Engineer: The target is an HNHc domain containing protein from an uncultured Caudovirales phage: MTDKSDMIIKLRLEGKTYIEIQELTGASKGTISHHVGKGQKDKTRERRIRYRKDIKEHIRDVKECNPCVDCGKFFNYYVMQFDHLPQFEKKFNLARFHSHTLDLDIVNEEISKCDLVCANCHAERTHIRRIELEGNSDEIPDDELK

The starting antibody Fv, numbered sequentially along each chain, is: VH: QVQLQESGAEVMKPGASVKISCKATGYFFNLFYMEWMKQRPGGGLEYIGEINPQSGRTYYNEKFKGKATFTADTSSNTAYMQLSSLTSEDSAVYYCARRASSFLYWGQGTTLTVSS VL: DIELTQSPATLSVTPGDSVSLSCRASQSVNNNLHWYQQKSHEPPRLLIKYASLRASGIPSRFSGSGSGTDFTLSINSVETEDFGMYFCGQLTSRLLTFGGGTKLEIK

Structure prediction before any mutation:
């Protein structure tokens, strides 16, 4: 087991070509093919499943081990939500991280752009931001009722 | 594995200030609050408060406002607690900790002795 | 804020005795109440999580019961290694709360 083998596999799953992987890792074409080439499909699939599982468990841990920033209470992972802060550029949706990356460091960078809030507090934040953009409106926009 | 290494024992005079450090390894430091506790000899555990290392946001138990000040350095993965205007009532073991879903990861403790 | 009140403050017993320690919460914490053992010069060690579930490696002589506001830690046939401090704690709020502790000491 090596860190290089995991890096090669993650880069390939992210869509990098063999040439790009060689440039990023220093690995030979033969080494790259050994890990991700034809005949390695079952192992690559198992590794992808494991990477996704590990990242999901990490995200749940972050959600359950930290309080809601607004109310200070702790909730199970399925109540807690990441609220991207407007001063940071959003790169991807954390709920669908696997469409963007299997690298935990990239996931953690995206998490760091967010406040962690419970669903109720997140809804309150969303409403306040809409009022500030539209001025003082009594009408509730339809997308807030969904 | 999660590890929290606190700075060594301190002996201080009344009226001084002390800064206790807590270096974290084995997890992503900026993504989890750091907790601080006080335990006097033979006594129970008192919660002092917490810091979010990413944002710098702090929460202090009312009893410790003005006594404790938290900071964090995400470049060194180290949290700090400063205790000011020390008195003999501040003599205690101080723990840093990180929450898990059902328990805490504890530092080894820093013994502070304030001698008159 | 949630307050945890432990009783008694001290239990003096002989090895082989069975004891029960009480923890009362000022408001319901459901089953989110955990028990810790602390020996001299050591951080607390998790004994019971979620009121009744033994942590990994904890002997079966330790058991927990209760829910809501009233909780009990029981030790059947106390062994010499069991003497020390016992705390209840809850982690469901921003303010972490521990009971004042029960000292289990040799008679």
């Amino acid at each position: 087991m090596t860190d290089k083998s995991d890096m090669i596999i993650k880069l390939r799953l992210e869509g990098k070509t063999y040439i790009e992987i060689q440039e990023l890792t220093g690995a030979s074409k033969g080494t790259i093919s050994h890990h991700v080439g034809k005949g390695q499909k079952d192992k690559t699939r198992e590794r992808r499943i494991r990477y996704r599982k590990d990242i999901k468990e990490h995200i749940r841990d972050v959600k359950e081990c930290n309080p809601c920033v607004d109310c200070g209470k702790f909730f199970n992972y399925y109540v807690m939500q990441f609220d991207h802060l407007p001063q940071f550029e959003k790169k991807f949706n954390l709920a669908r991280f696997h469409s963007h990356t299997l690298d935990l460091d990239i996931v953690n960078e995206e998490i760091s752009k967010c406040d962690l809030v419970c669903a109720n507090c997140h809804a309150e934040r969303t409403h306040i931001r809409r009022i500030e953009l539209e001025g003082n409106s009594d009408e509730i926009p339809d997308d807030e009722l969904k | 594995q999660v590890q929290l290494q606190e700075s060594g024992a301190e002996v201080m005079k009344p009226g001084a200030s002390v800064k206790i450090s807590c270096k974290a390894t084995g997890y992503f430091f900026n993504l989890f609050y750091m907790e601080w506790m006080k335990q006097r000899p033979g006594g129970g555990l008192e919660y002092i408060g917490e810091i979010n290392p990413q944002s710098g946001r702090t929460y202090y138990n009312e009893k410790f406002k003005g006594k404790a000040t938290f900071t964090a350095d995400t470049s060194s993965n180290t949290a700090y607690m400063q205790l000011s205007s020390l008195t003999s009532e501040d003599s205690a073991v101080y723990y840093c900790a990180r929450r898990a879903s059902s328990f805490l990861y504890w530092g080894q403790g820093t013994t502070l002795t304030v001698s008159s | 804020d949630i307050e945890l009140t432990q009783s008694p403050a001290t239990l003096s017993v002989t090895p082989g005795d069975s004891v029960s320690l009480s923890c009362r919460a000022s408001q319901s914490v459901n089953n989110n109440l955990h028990w810790y053992q602390q020996k001299s010069h050591e951080p607390p060690r998790l004994l019971i999580k979620y009121a009744s579930l033994r942590a990994s490696g904890i002997p079966s002589r330790f058991s927990g019961s209760g829910s809501g506001t009233d909780f009990t830690l029981s030790i059947n046939s106390v062994e010499t290694e069991d003497f020390g401090m016992y705390f209840c704690g809850q982690l469901t709020s921003r303010l972490l709360t521990f009971g004042g502790g029960t000292k289990l000491e040799i008679k």

Analyst: All structures and outcomes here come from comparing computed models, not from measurement.

Engineer: Would swapping the starting design for heavy-chain p.Tyr33Trp/p.Ser101Arg improve predicted binding?

Analyst: Yes, greatly, and this candidate becomes the baseline. Ser101 only grazes target Cys65, whereas Arg101 forms salt bridges with Asp61 and Glu64 on a target helix, although heavy-chain Arg98 loses its own bridge to Asp61. Trp33 keeps tyrosine's contacts with target Asn66 and Pro67. The charge pairing plausibly helps, but neither mutation is isolated.

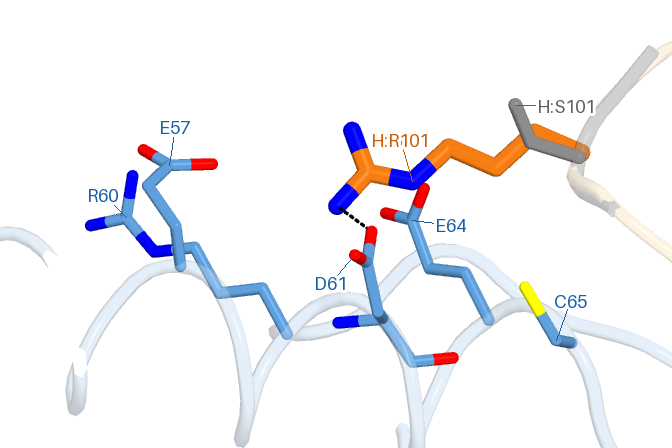
Heavy-chain p.Ser101Arg, with the old side chain gray, the new one orange, and target residues including Asp61 and Glu64 blue. Here and below, any dashes link polar atoms that lie close in one sampled model; the text goes by what most predictions agree on, which may be fewer bonds.

Engineer: Is heavy-chain p.Tyr59Val/p.Ala100Phe predicted to improve on the baseline?

Analyst: No, it is a large step backward. In CDR-H2, Val59 gives up tyrosine's faint contact with target Val69. In CDR-H3, Phe100 presses against target Cys65, which alanine only brushes. The ring may be too bulky there.

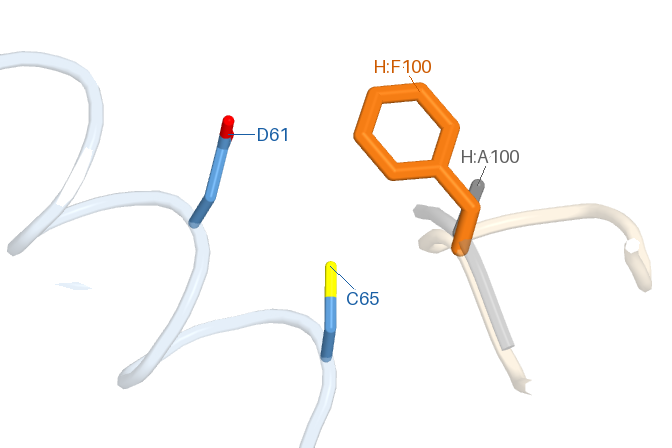
Heavy-chain p.Ala100Phe beside target Asp61 and Cys65.

Engineer: Does heavy-chain p.Leu31Thr/light-chain p.Leu91Met bring stronger binding?

Analyst: No, predicted binding weakens. Thr31 in CDR-H1 keeps the backbone hydrogen bond to target Asn66 and the packing with Ile111, but loses Asn108, perhaps because it is shorter and more polar. Met91, like leucine, hardly reaches target Phe74. Light-chain Arg94 gains contact with target Gly72, evidently without compensating.

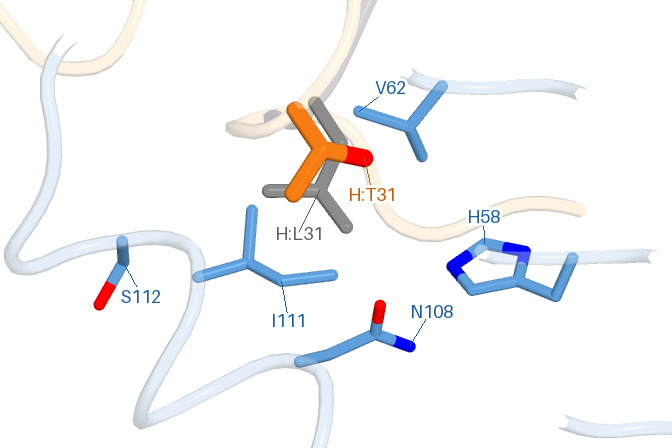
Heavy-chain p.Leu31Thr with target Val62, Asn108 and Ile111.

Engineer: Which is expected to bind more tightly, heavy-chain p.Trp33Tyr/p.Arg101Phe or the baseline?

Analyst: The baseline, by far. The candidate cannot be placed reliably on the target, so its contacts are unknown. Phenylalanine cannot replace arginine's salt bridges to target Asp61 and Glu64, a likely cost, though position 33 changes too.

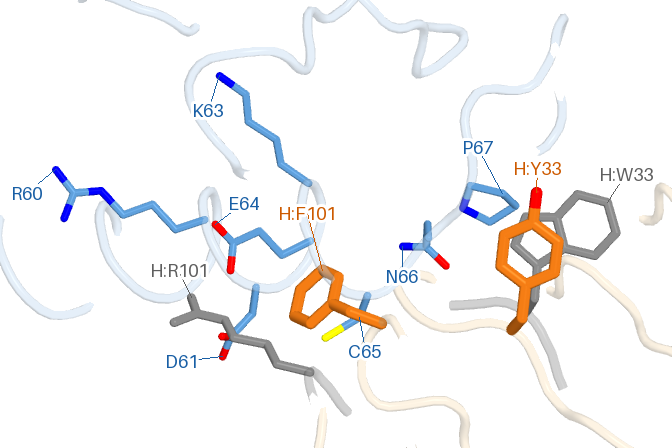
Heavy-chain p.Trp33Tyr/p.Arg101Phe laid onto the baseline's pose, near target Asp61, Glu64, Asn66 and Pro67.

Engineer: Is binding enhanced by heavy-chain p.Leu31Val/light-chain p.Arg94Leu?

Analyst: No, it is predicted to be essentially unaltered, and the baseline stays. Val31 retains leucine's contacts and adds target Val62. Valine resembles threonine in shape, which hints that hydrophobicity matters more than length here. In CDR-L3, Leu94 trades packing with target Pro67 for glancing contact with Gly72 and Phe74.

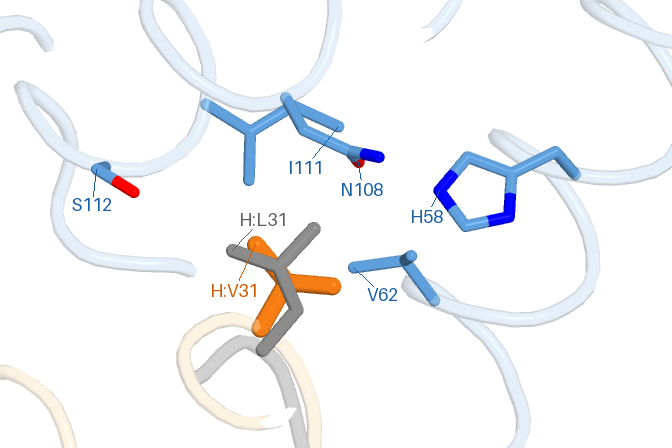
Heavy-chain p.Leu31Val with target Val62, Asn108 and Ile111.

Engineer: Would switching to heavy-chain p.Phe32His/light-chain p.Arg94Phe improve our binder?

Analyst: No, the prediction is a major setback. His32 keeps target Val62 and hydrogen-bonds to Asn66, but loses Cys65. Phe94 keeps target Pro67 and adds packing and a backbone hydrogen bond with Gly72. The smaller, more polar histidine may cover the hydrophobic patch poorly.

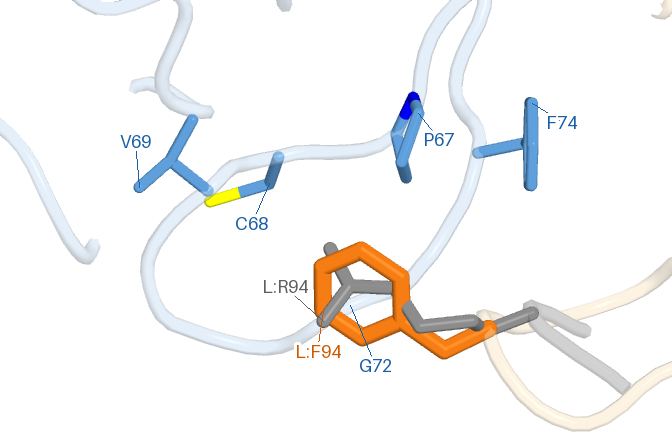
Light-chain p.Arg94Phe near target Pro67, Gly72 and Phe74.

Engineer: Is heavy-chain p.Phe28Asp/light-chain p.Thr92Leu a predicted improvement?

Analyst: No, a long step backward. Position 28 still meets target Asn108 and position 92 still skims Phe74, while heavy-chain Arg101 loses its packing with Glu64. These contacts explain little, though a new negative charge near target Asp105 could be unfavorable.

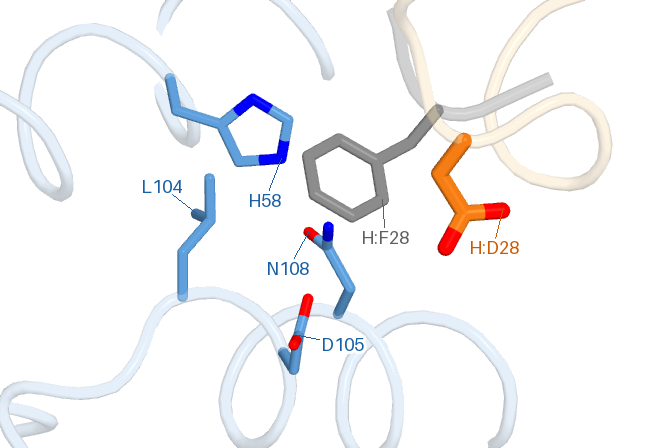
Heavy-chain p.Phe28Asp near target Leu104, Asp105 and Asn108.

Engineer: Does heavy-chain p.Phe28Trp/p.Trp33Phe strengthen binding?

Analyst: No, modelled binding about matches the baseline, which is kept. Trp28 reaches target Asp105 as well as Asn108, and heavy-chain Gln54 gains a hydrogen bond to the target's Ser112 backbone. Phe33 preserves the contacts with target Asn66 and Pro67, suggesting that a smaller ring can serve.

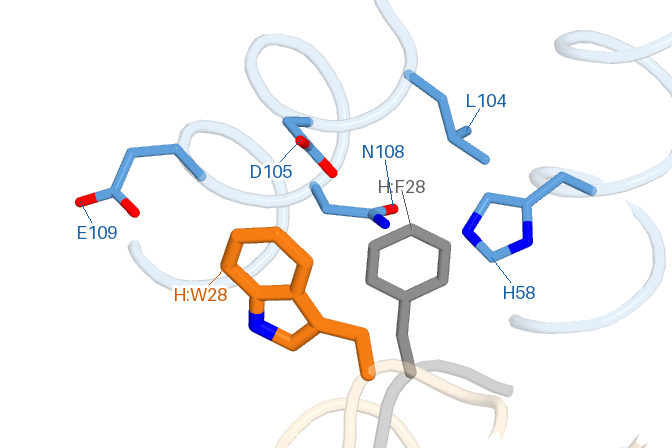
Heavy-chain p.Phe28Trp beside target Asp105 and Asn108.

Engineer: Compare heavy-chain p.Trp33Ser/p.Tyr59Arg with the baseline: which binds more tightly?

Analyst: The baseline does, in the prediction. Ser33 hydrogen-bonds to target Asn66 but loses the ring's packing with Asn66 and Pro67, and light-chain Arg94 also lets go of Pro67. Arg59 goes beyond tyrosine's faint touch, bonding to the target backbone at Cys68 and Val69 and resting against Gly72. These polar gains may not repay uncovering the proline.

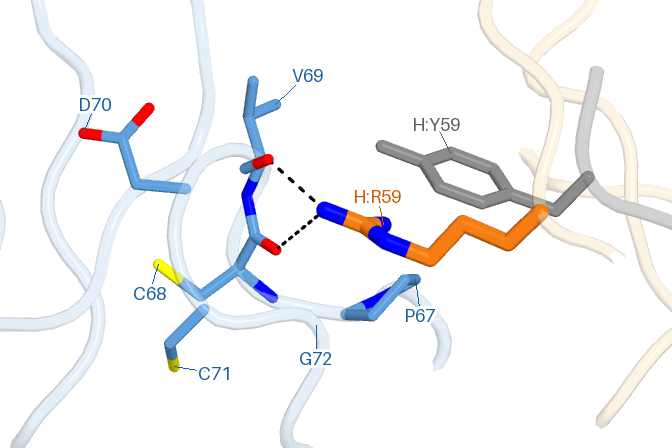
Heavy-chain p.Tyr59Arg with target Cys68, Val69 and Gly72.

Engineer: Is binding enhanced by heavy-chain p.Gln54Thr/light-chain p.Ser93Tyr?

Analyst: No, predicted binding is sharply diminished. Thr54 loses a marginal contact with target Ser112, while Tyr93 lies against target Lys73 where serine only grazed Phe74. Such modest changes do not explain so large a drop.

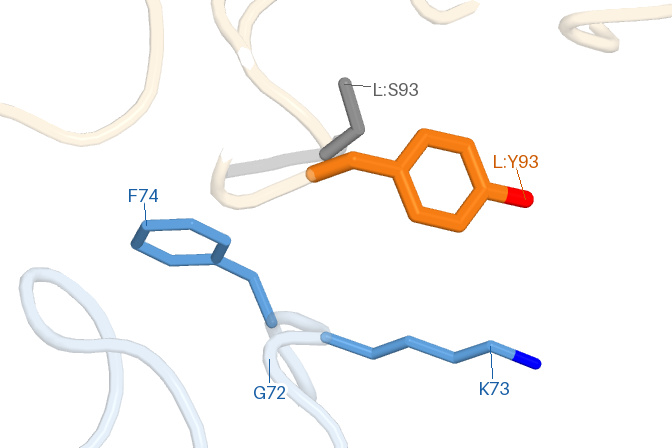
Light-chain p.Ser93Tyr beside target Gly72, Lys73 and Phe74.

Engineer: Would replacing the baseline with heavy-chain p.Phe32Arg/p.Arg101Lys help?

Analyst: No, it is a severe computed setback. Arg32 gains a salt bridge to target Asp61 but abandons Val62 and Cys65. Lys101 keeps the bridge to target Glu64 and meets Cys65, but loses Asp61. Charge pairing may be a poor substitute for the ring at 32, though lysine could share the blame.

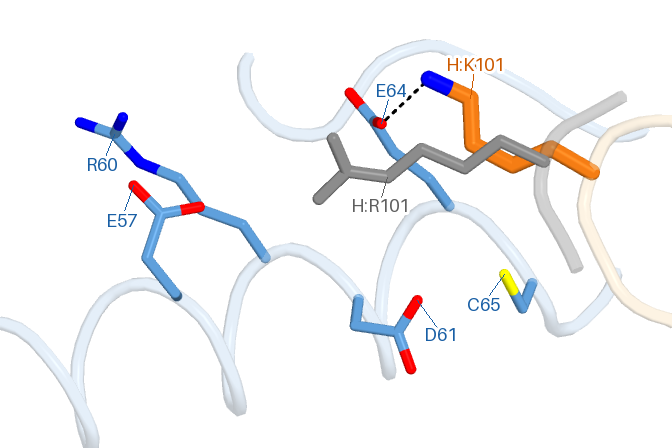
Heavy-chain p.Arg101Lys with target Asp61, Glu64 and Cys65.

Engineer: Is heavy-chain p.Phe32Asp/p.Arg99Pro predicted to be an improvement?

Analyst: No, a big step backward, with no dependable model of the complex. The mutations remove side chains that cover target Val62, Cys65 and Phe74. Aspartate might also repel target Asp61, and proline might distort CDR-H3.

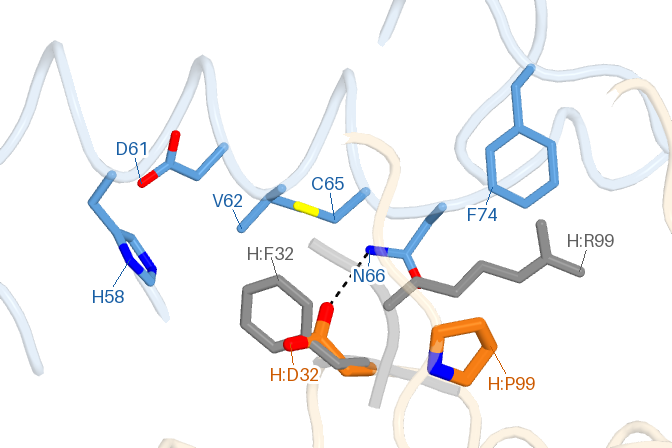
Heavy-chain p.Phe32Asp/p.Arg99Pro with target Asp61, Val62, Cys65 and Phe74.

Engineer: Does heavy-chain p.Phe28Val/p.Ala100Gly bring stronger binding?

Analyst: Yes, stronger binding is predicted, and this becomes the baseline. Val28 touches target Asn108 more lightly than phenylalanine, and Gly100, like alanine, just brushes Cys65. Light-chain Arg94 gains packing and a backbone hydrogen bond with target Gly72. Smaller residues may let the antibody settle better, but those Gly72 contacts also appear in poorer candidates.

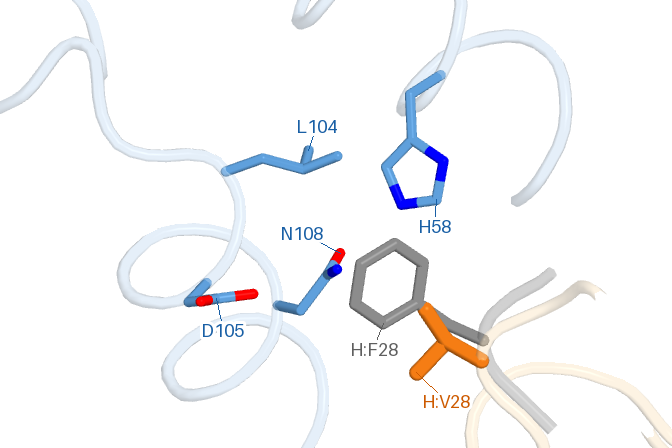
Heavy-chain p.Phe28Val near target Leu104 and Asn108.

Engineer: Which binds more tightly in the models, heavy-chain p.Gly100Phe/light-chain p.Leu91Thr or the new baseline?

Analyst: The baseline, by a wide margin. Phe100 leans on target Cys65, Thr91 loses a slight contact with Phe74, and light-chain Arg94 loses its hydrogen bond to the target's Cys68 backbone. Both candidates carrying Phe100 fare badly, which suggests crowding, although each has a second mutation.

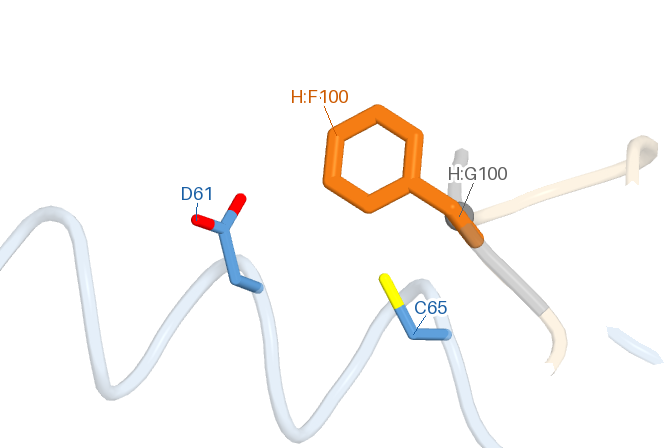
Heavy-chain p.Gly100Phe beside target Asp61 and Cys65.

Engineer: Is binding enhanced by heavy-chain p.Phe32Tyr/p.Arg99Asn?

Analyst: Yes, predicted binding is enhanced, and both mutations join the baseline. Tyr32 still covers target Val62 and Cys65 and adds packing and a hydrogen bond with Asp61. Asn99 meets target Phe74 as arginine did, and light-chain Ser93 picks up Lys73. Tyrosine probably suits this site by adding a polar group while keeping the ring.

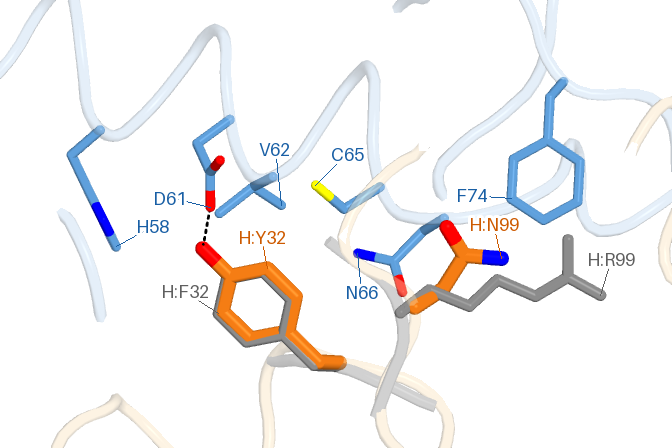
Heavy-chain p.Phe32Tyr/p.Arg99Asn with target Asp61, Val62, Cys65 and Phe74.

Engineer: Would swapping to heavy-chain p.Arg101Leu/light-chain p.Arg94Asn improve things?

Analyst: No, a large setback is predicted, and the candidate's placement is uncertain. In the baseline, Arg101 pairs with target Glu64, while Arg94 lies along Pro67 and Gly72 and bonds to that loop's backbone. Leucine lacks the charge and asparagine the reach, so either could contribute.

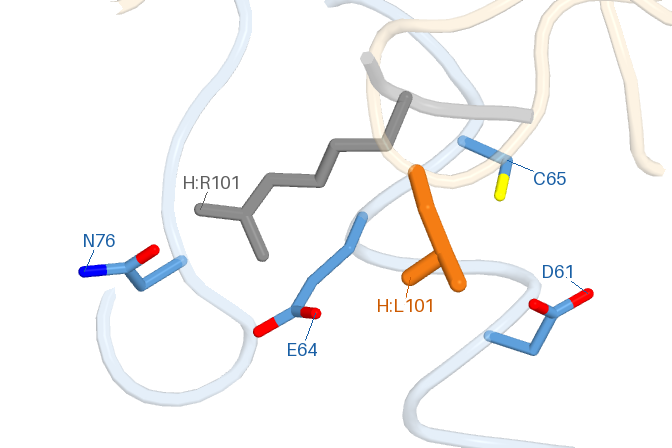
Heavy-chain p.Arg101Leu laid onto the baseline's pose, near target Asp61, Glu64 and Cys65.

Engineer: Is heavy-chain p.Asn99Arg/light-chain p.Ser93Glu predicted to beat the baseline?

Analyst: No, they are roughly equal, so the baseline stands. Arg99 keeps contact with target Phe74. Glu93 forms no salt bridge with target Lys73, instead losing that contact and skimming Gly72 and Phe74. Position 99 seems to accept either residue, which tentatively points to heavy-chain Tyr32 for the earlier gain.

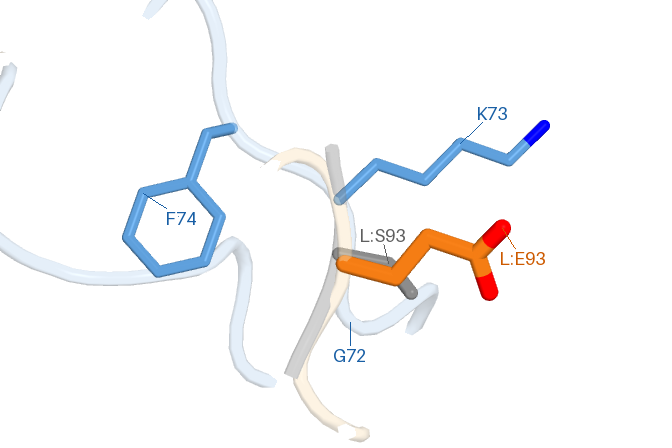
Light-chain p.Ser93Glu beside target Gly72, Lys73 and Phe74.

Engineer: Which design is best overall?

Analyst: Heavy-chain p.Phe28Val/p.Phe32Tyr/p.Tyr33Trp/p.Arg99Asn/p.Ala100Gly/p.Ser101Arg, with the light chain unchanged. Its interface is confidently modelled, and it is predicted to bind far better than the start: VH: QVQLQESGAEVMKPGASVKISCKATGYVFNLYWMEWMKQRPGGGLEYIGEINPQSGRTYYNEKFKGKATFTADTSSNTAYMQLSSLTSEDSAVYYCARNGRSFLYWGQGTTLTVSS VL: DIELTQSPATLSVTPGDSVSLSCRASQSVNNNLHWYQQKSHEPPRLLIKYASLRASGIPSRFSGSGSGTDFTLSINSVETEDFGMYFCGQLTSRLLTFGGGTKLEIK

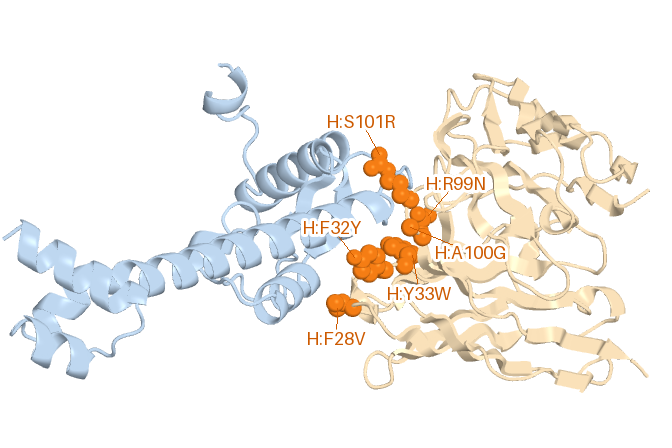
The final complex, with the target pale blue, the binder pale orange and the mutated side chains as orange spheres.

Engineer: What does this target want from a binder?

Analyst: Since the mutations come in pairs, single-position preferences are inferences. In the heavy chain, the predictions favor arginine at 101 facing the target's acidic helix at Asp61 and Glu64, and tyrosine at 32 covering target Val62 and Cys65 while bonding to Asp61. They favor an aromatic ring at 33 against target Asn66 and Pro67, an aliphatic residue at 31 against Asn108 and Ile111, and valine at 28 together with glycine at 100. Light-chain Arg94 holds the target loop from Pro67 to Gly72, though leucine is tolerated in one pairing.

The predictions disfavor bulk at heavy-chain 100, aspartate at 28 or 32, uncharged residues at 101, and giving up the ring packing at 32 or 33 for extra polar contacts.